# Antibody variants against a contact-dependent growth inhibition immunity protein

The target was a contact-dependent growth inhibition system immunity protein from an unclassified Curtobacterium.

Target sequence: MKPSLERLRELGALAPHVYDFLAAYFNYDWDLDYADAESLYADSLDRLRPTARDQYVAEARLLERELPDDESVLEYIYWVGAAIDFEGDFGVSPVEWLRGLVERLEHPRPLPSDHRESSSG

Starting antibody Fv, with the heavy chain (HC) and light chain (LC) each numbered sequentially: VH: QVQLVESGGGVVRPGRSLRLSCAASGFQFSRHDMNWVRQAPGKGLEWVAYISSNGGDKYYRDSVKGRFTISRDDSKNTLYLQMNSLRTEDTAVYYCARSRPFIVYLDAFAVSMAVWGLGTTVTVSS VL: DIVMTQSPLSLSVTPGEPASISCRSSQSVEDDYGDNFLDWYLQKPGHSPQLLIYLASTRYSGVPDRFSGSGSGTEYTLKISRVEAEDVGVYYCMQSYEAPATFGQGTKLEIK

Co-folded model of the target and the binder:
């Protein structure tokens, strides 16, 4: 079911940190700063401060519960103004993308510098 | 196609004012934090001022505080630097520069400048 | 203000050989979580600066992998594994841990 504008605003207020992340990092021209979505996640979600991570996880899980289908996720992302091409950037459906966001927040990857510094000696 | 083009530079006497403009194109200007950086002839880079995407936060180097004002007009995709009470030491090429996003590091200033303009020259001399 | 000091101030390198530039800060630019707020920029002759490395070790998009950054706290290094002719210019480190952001003096890299 397509959420109302009032509902979208309410969800944005309930998940403000995720809203700010989506709006700031997935701006319309984000592919000028990042080669791909993986590099964007590595520079953002994987670098989240431990004290903030639980809050981002809680907000993303709230969105996952409240946006149960592709239409509702699409409408939320459109309302945020995030430039996400679910198929092109992630190869997944909107619902699968949101599940993936939760999973990445819960299981961040190590920063690339750990591998690179050892190789240069 | 992302572009920043500065204008408004010129030759002025000490004590006068100039307003620099930076026209942005090829990106959503209103979503980005912006900076001014200058380079005196034959010298290194010197950060001057910063403005957040919503215009609510502004920072200046000490030597320009009270004389320079950074501002933005998102309806015109334009960044400004109003320079009052100019001094000879303000002589430089002035660049505008777009910061990368930085929301996950709330405690640090964290300006990394990935997109730079072409520069506009300001000369302050008697 | 945090003072950034680069060494050497000038470097002459044979093409294909490595280069290394050091940057020291007057106080730590590493936060309590281990993130290092140190950038490297290159200004080629006649051009605007360009970002090479941010957060001490993360290569900006499109920057060749022969450029690498390392360091922590007050000591940072930019390495070029094999210098090419297009790498000539002035290299600057910059801290953005706290306002005002501050640059080092620059290191001019030339080809021998």

All structures and binding effects here were predicted by computer, not measured.

1. The first step changed HC glutamine 28 to methionine and LC tyrosine 33 to serine. The old residues rested against target Tyr28 and Arg49, respectively. The predicted binding outlook was negative, and the starting design remained the current lead. The variant could not be placed reliably on the target. Losing the polar amide or the broad ring beside Arg49 may have been responsible, but the two effects could not be separated.

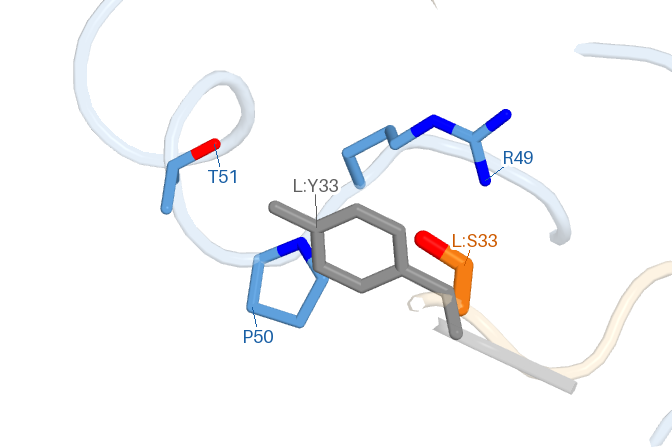
LC tyrosine 33 to serine, overlaid on the earlier pose, with the old side chain gray, the new one orange, and target Arg49, Pro50 and Thr51 blue. These views use one predicted model apiece and draw its polar contacts as dashes; some don't hold up in repeat predictions, and the text doesn't count them.

2. Next came HC histidine 32 to methionine and HC valine 104 to glutamate. The histidine touched target Asn27, and the valine lay against target Ser44 and Leu48. As for this pair, modelled binding was essentially unaffected, and neither mutation was kept. Methionine maintained the Asn27 contact, while glutamate only grazed target His17. The valine's packing may have been dispensable, though the mutations could also have offset each other.

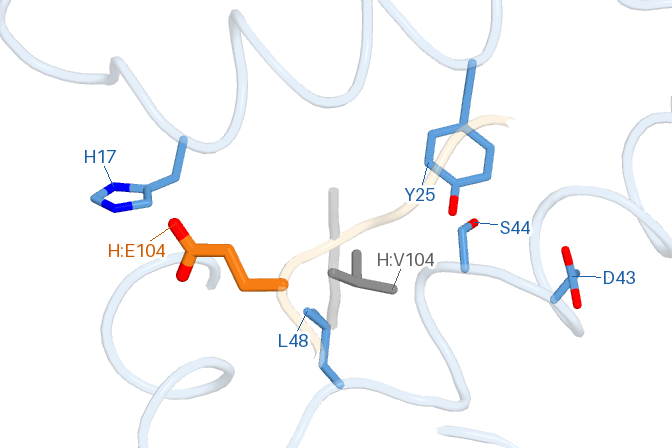
HC valine 104 to glutamate, with target His17, Tyr25, Ser44 and Leu48.

3. This step changed HC arginine 100 to serine and HC proline 101 to glycine. The arginine formed a salt bridge with target Asp43 and a hydrogen bond with target Tyr34, while the proline sat against target Ala24 and Tyr25. Once both mutations were introduced, the predicted interaction weakened sharply, and the current lead stood. No dependable complex emerged. The pair removed a complementary charge and probably loosened the third HC binding loop, and either could have been costly.

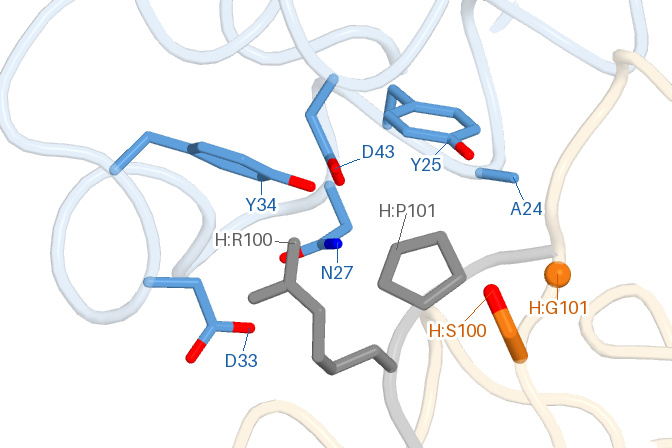
HC arginine 100 to serine and proline 101 to glycine, with target Ala24, Tyr25, Tyr34 and Asp43.

4. HC tyrosine 105 to glycine removed a side chain that hydrogen-bonded to target Arg47 and leaned on both it and target Arg49. Built from the current lead, the variant was predicted to be neither clearly stronger nor weaker, and was set aside. Glycine made no lasting target contact, suggesting that the ring had contributed less than its contacts implied.

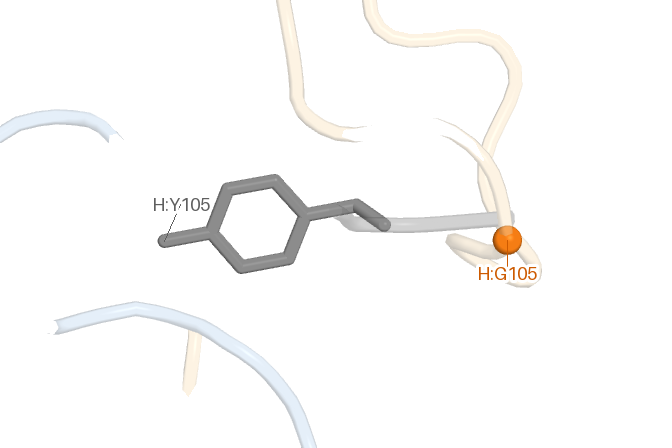
HC tyrosine 105 to glycine, with the old binder overlaid on the new pose and no target residue near enough to draw.

5. LC serine 57 to threonine altered a position in the second LC loop that had no consistent contact with the target. Should the binder carry this mutation, the prediction went, its affinity would hold roughly steady. Serine stayed. Threonine did not engage the target either, so its extra methyl group probably had little to act on.

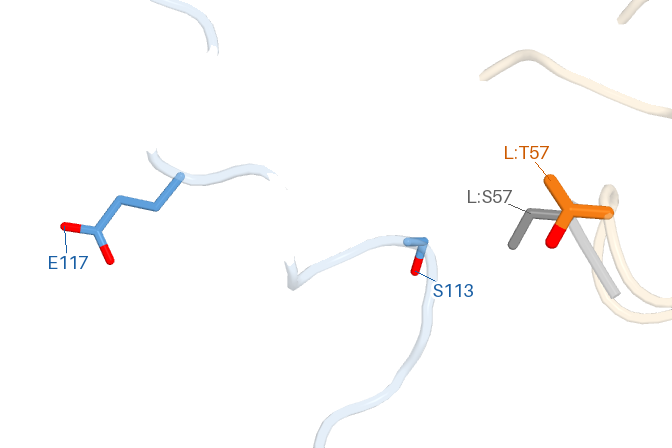
LC serine 57 to threonine, with target Ser113 and Glu117.

6. Two LC mutations came together: tyrosine 33 to histidine and tyrosine 60 to methionine. The first tyrosine lay against target Arg49, while the second touched target Asp33 and hydrogen-bonded to the backbone of target Leu32. Computed binding under these mutations was impaired, and both were dropped. The variant's placement was uncertain. Methionine lacks tyrosine's hydrogen-bonding hydroxyl and histidine offers a smaller ring, so either might explain the decline.

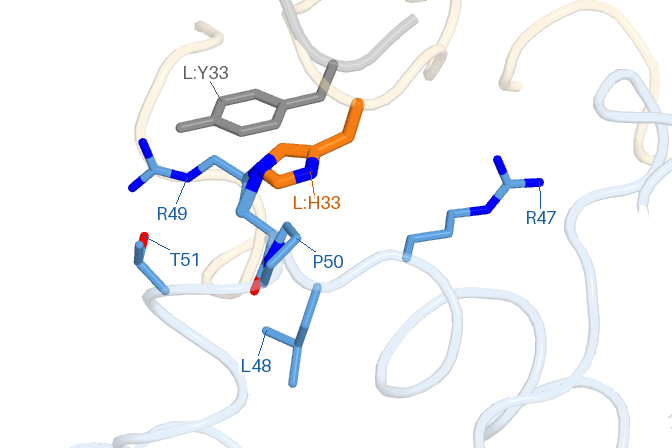
LC tyrosine 33 to histidine, with target Arg47 through Thr51.

7. LC aspartate 31 to tryptophan replaced a small acidic residue in the first LC loop that only brushed target Arg49. The predicted binding outlook was neutral, and the current lead was unchanged. Tryptophan also just skimmed Arg49. Aromatic rings can stack against arginine, but this one apparently sat too far toward the edge to benefit.

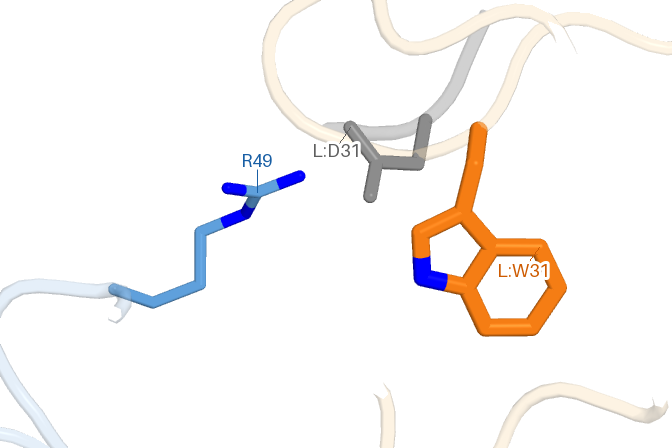
LC aspartate 31 to tryptophan, with target Arg49.

8. This step combined HC phenylalanine 102 to threonine with LC arginine 59 to lysine. The phenylalanine scarcely reached target Tyr25, and the arginine had no stable target partner. With these mutations, predicted binding improved, and the variant became the current lead. Threonine still only grazed Tyr25 and lysine found no partner, so their own contacts did not explain the gain. Elsewhere, LC Tyr33 acquired a hydrogen bond to the backbone of target Leu48, perhaps reflecting a small shift in fit.

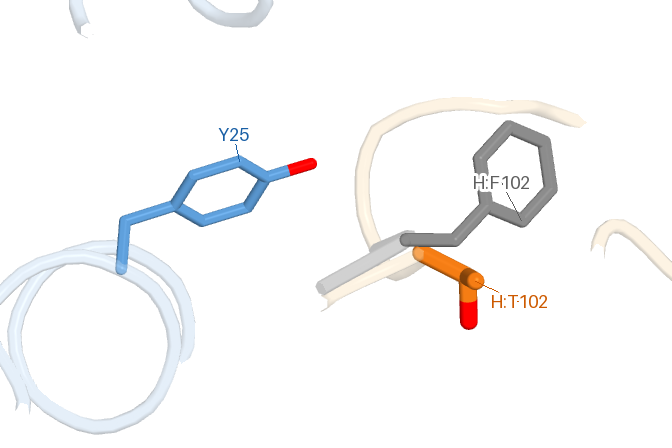
HC phenylalanine 102 to threonine, with target Tyr25.

9. HC phenylalanine 27 to leucine was paired with HC threonine 102 to glutamate. The old residues made only glancing contact with target Asp29 and Tyr25, respectively. Once the pair was introduced, the modelled interaction strengthened, and both mutations joined the current lead. Leucine settled against Asp29, and the glutamate's backbone hydrogen-bonded to Tyr25. HC His32 and the backbone of HC Gln28 gained hydrogen bonds to Asp29, and HC Arg31 met target Asn27, although HC Arg98 lost its salt bridge to Asp29. The first HC loop may have seated more closely, but neither mutation was tested alone.

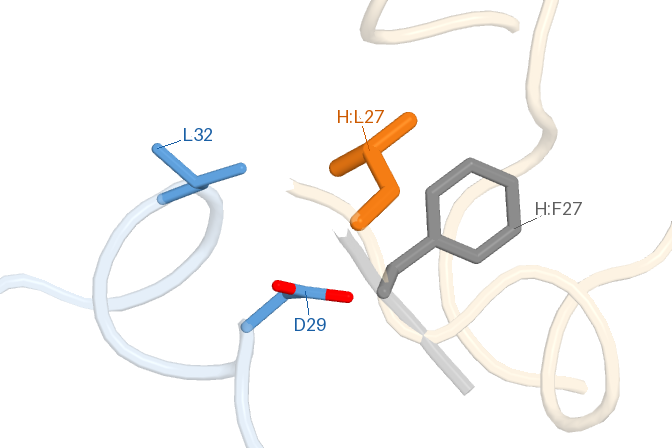
HC phenylalanine 27 to leucine, with target Asp29 and Leu32.

10. Next were HC valine 104 to proline and LC tyrosine 54 to glutamate. The valine by now only brushed target Tyr56, while the tyrosine, a framework residue, pressed against target Asp43 and hydrogen-bonded to it. Built from the current lead, this variant was predicted to be much the weaker binder and was discarded. It gave no trustworthy bound arrangement. Glutamate may have repelled Asp43, and proline may have distorted the third HC loop.

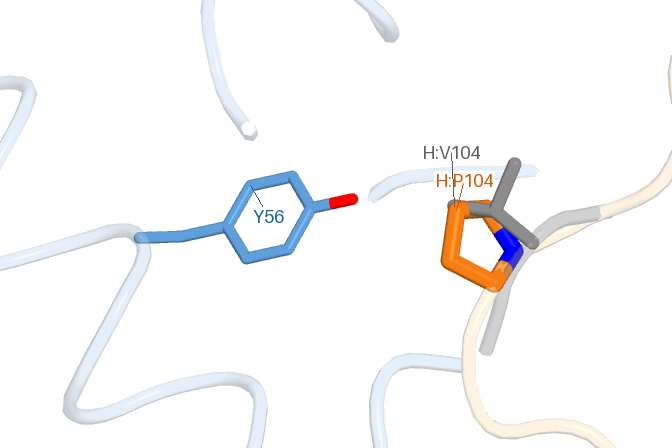
HC valine 104 to proline, with target Tyr56.

11. HC arginine 98 to glutamate reversed the charge of a residue that formed a salt bridge with target Asp33. Were the binder to carry it, affinity was expected to fall steeply, so arginine stayed. The complex could not be modelled with confidence. The likely cause was that attraction had become repulsion beside target Asp33 and nearby Asp29.

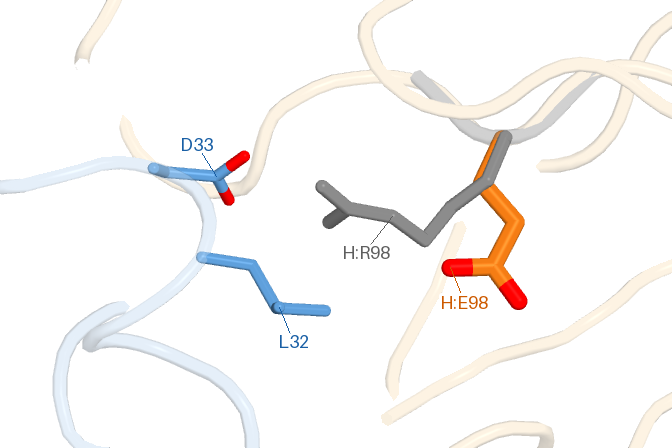
HC arginine 98 to glutamate, overlaid on the earlier pose, with target Leu32 and Asp33.

12. This step changed HC glutamine 28 to aspartate and HC tyrosine 105 to phenylalanine. The glutamine touched target Tyr28, hydrogen-bonded to that residue's backbone, and used its own backbone to bond to target Asp29. The tyrosine lay against target Arg47 and Tyr56. Predicted binding under this pair was roughly preserved, and the current lead stood. Aspartate kept the Tyr28 packing and the Asp29 bond, while phenylalanine kept only Arg47. HC Arg31 traded contact with target Ala23 for a hydrogen bond to the backbone of target Gly81, HC His32 gained packing against Asp29, and HC Glu102 lost its bond to target Tyr25. Small gains and losses may have cancelled.

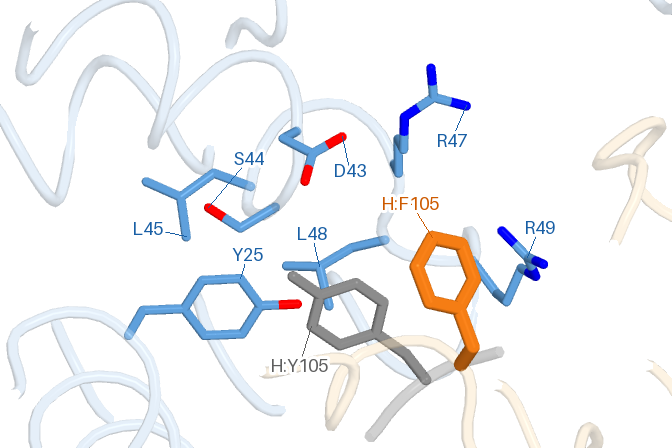
HC tyrosine 105 to phenylalanine, with target Tyr25, Arg47, Leu48 and Arg49.

13. HC histidine 32 to lysine replaced a residue that hydrogen-bonded to target Asp29. The predicted binding outlook was positive, and the variant became the current lead. Lysine formed a salt bridge with Asp29, and HC Arg98 regained its own. The backbone of HC Leu27 also bonded to target Tyr28, and HC Gln28 reached target Asn27. A full positive charge probably suited this acidic patch better than a mostly neutral histidine. Uncharged methionine had brought no gain here, albeit in an earlier design and alongside another mutation.

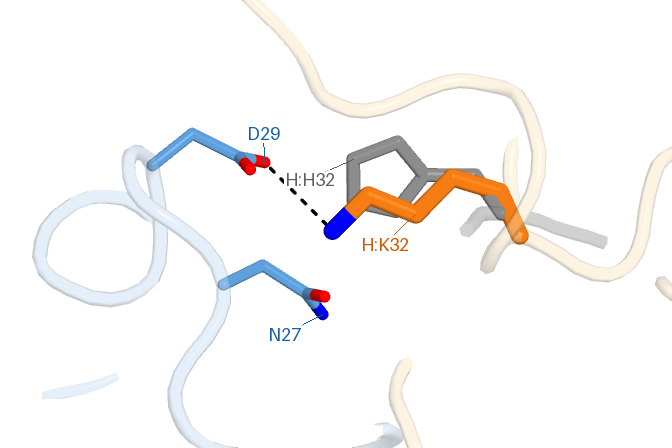
HC histidine 32 to lysine, with target Asn27 and Asp29.

14. HC leucine 27 to glutamate was combined with HC valine 104 to leucine. The old leucine rested on target Asp29 and bonded through its backbone to target Tyr28, while the valine lightly touched target Leu48. As for this pair, computed binding suffered badly, and neither mutation was kept. No reliable placement was found. A negative charge beside Asp29 was a plausible cause, though extra bulk at HC position 104 could not be excluded.

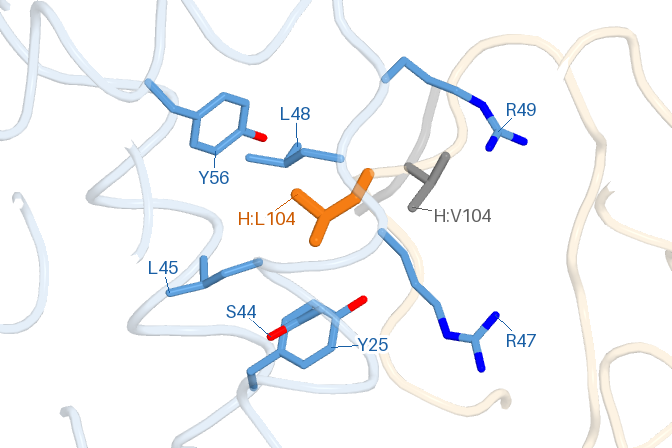
HC valine 104 to leucine, with target Tyr25, Ser44, Leu48 and Tyr56.

The best design overall came from step 13 and was predicted to bind far better than the start, with a confidently modelled interface. It carried HC phenylalanine 27 to leucine, HC histidine 32 to lysine, HC phenylalanine 102 to glutamate (by way of threonine) and LC arginine 59 to lysine.

Final sequence: VH: QVQLVESGGGVVRPGRSLRLSCAASGLQFSRKDMNWVRQAPGKGLEWVAYISSNGGDKYYRDSVKGRFTISRDDSKNTLYLQMNSLRTEDTAVYYCARSRPEIVYLDAFAVSMAVWGLGTTVTVSS VL: DIVMTQSPLSLSVTPGEPASISCRSSQSVEDDYGDNFLDWYLQKPGHSPQLLIYLASTKYSGVPDRFSGSGSGTEYTLKISRVEAEDVGVYYCMQSYEAPATFGQGTKLEIK

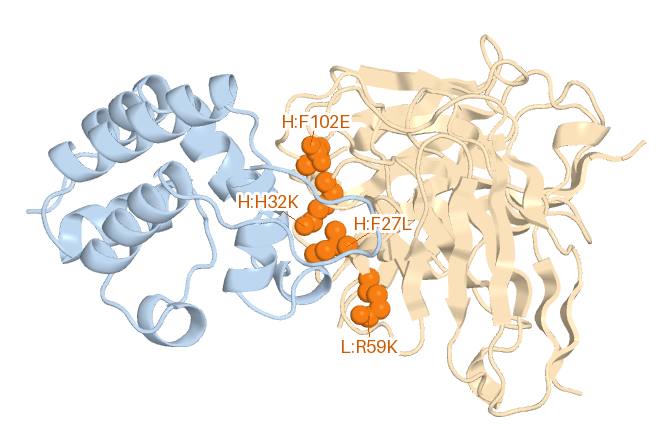
The final complex, with the target pale blue, the binder pale orange and side chains that differ from the start as orange spheres.

The predictions favored positive charge facing the target's aspartates: HC Lys32 at Asp29, HC Arg98 at Asp29 and Asp33, and HC Arg100 at Asp43. Single mutations supported the first two most directly. Paired mutations also pointed to leucine at HC 27, proline at HC 101 against target Tyr25, and tyrosines at LC 33, 54 and 60, whose rings met target Arg49, Asp43 and Asp33, respectively. In the final model, LC Asp31 and Asp35 complemented target Arg49, although LC 31, like LC 57 and HC 105, had tolerated substitution.

The predictions disfavored glutamate facing the target's aspartates, clearly at HC 98 and possibly at HC 27 and LC 54. More tentatively, they argued against removing the LC tyrosines or stripping the arginine and proline from HC 100 and 101.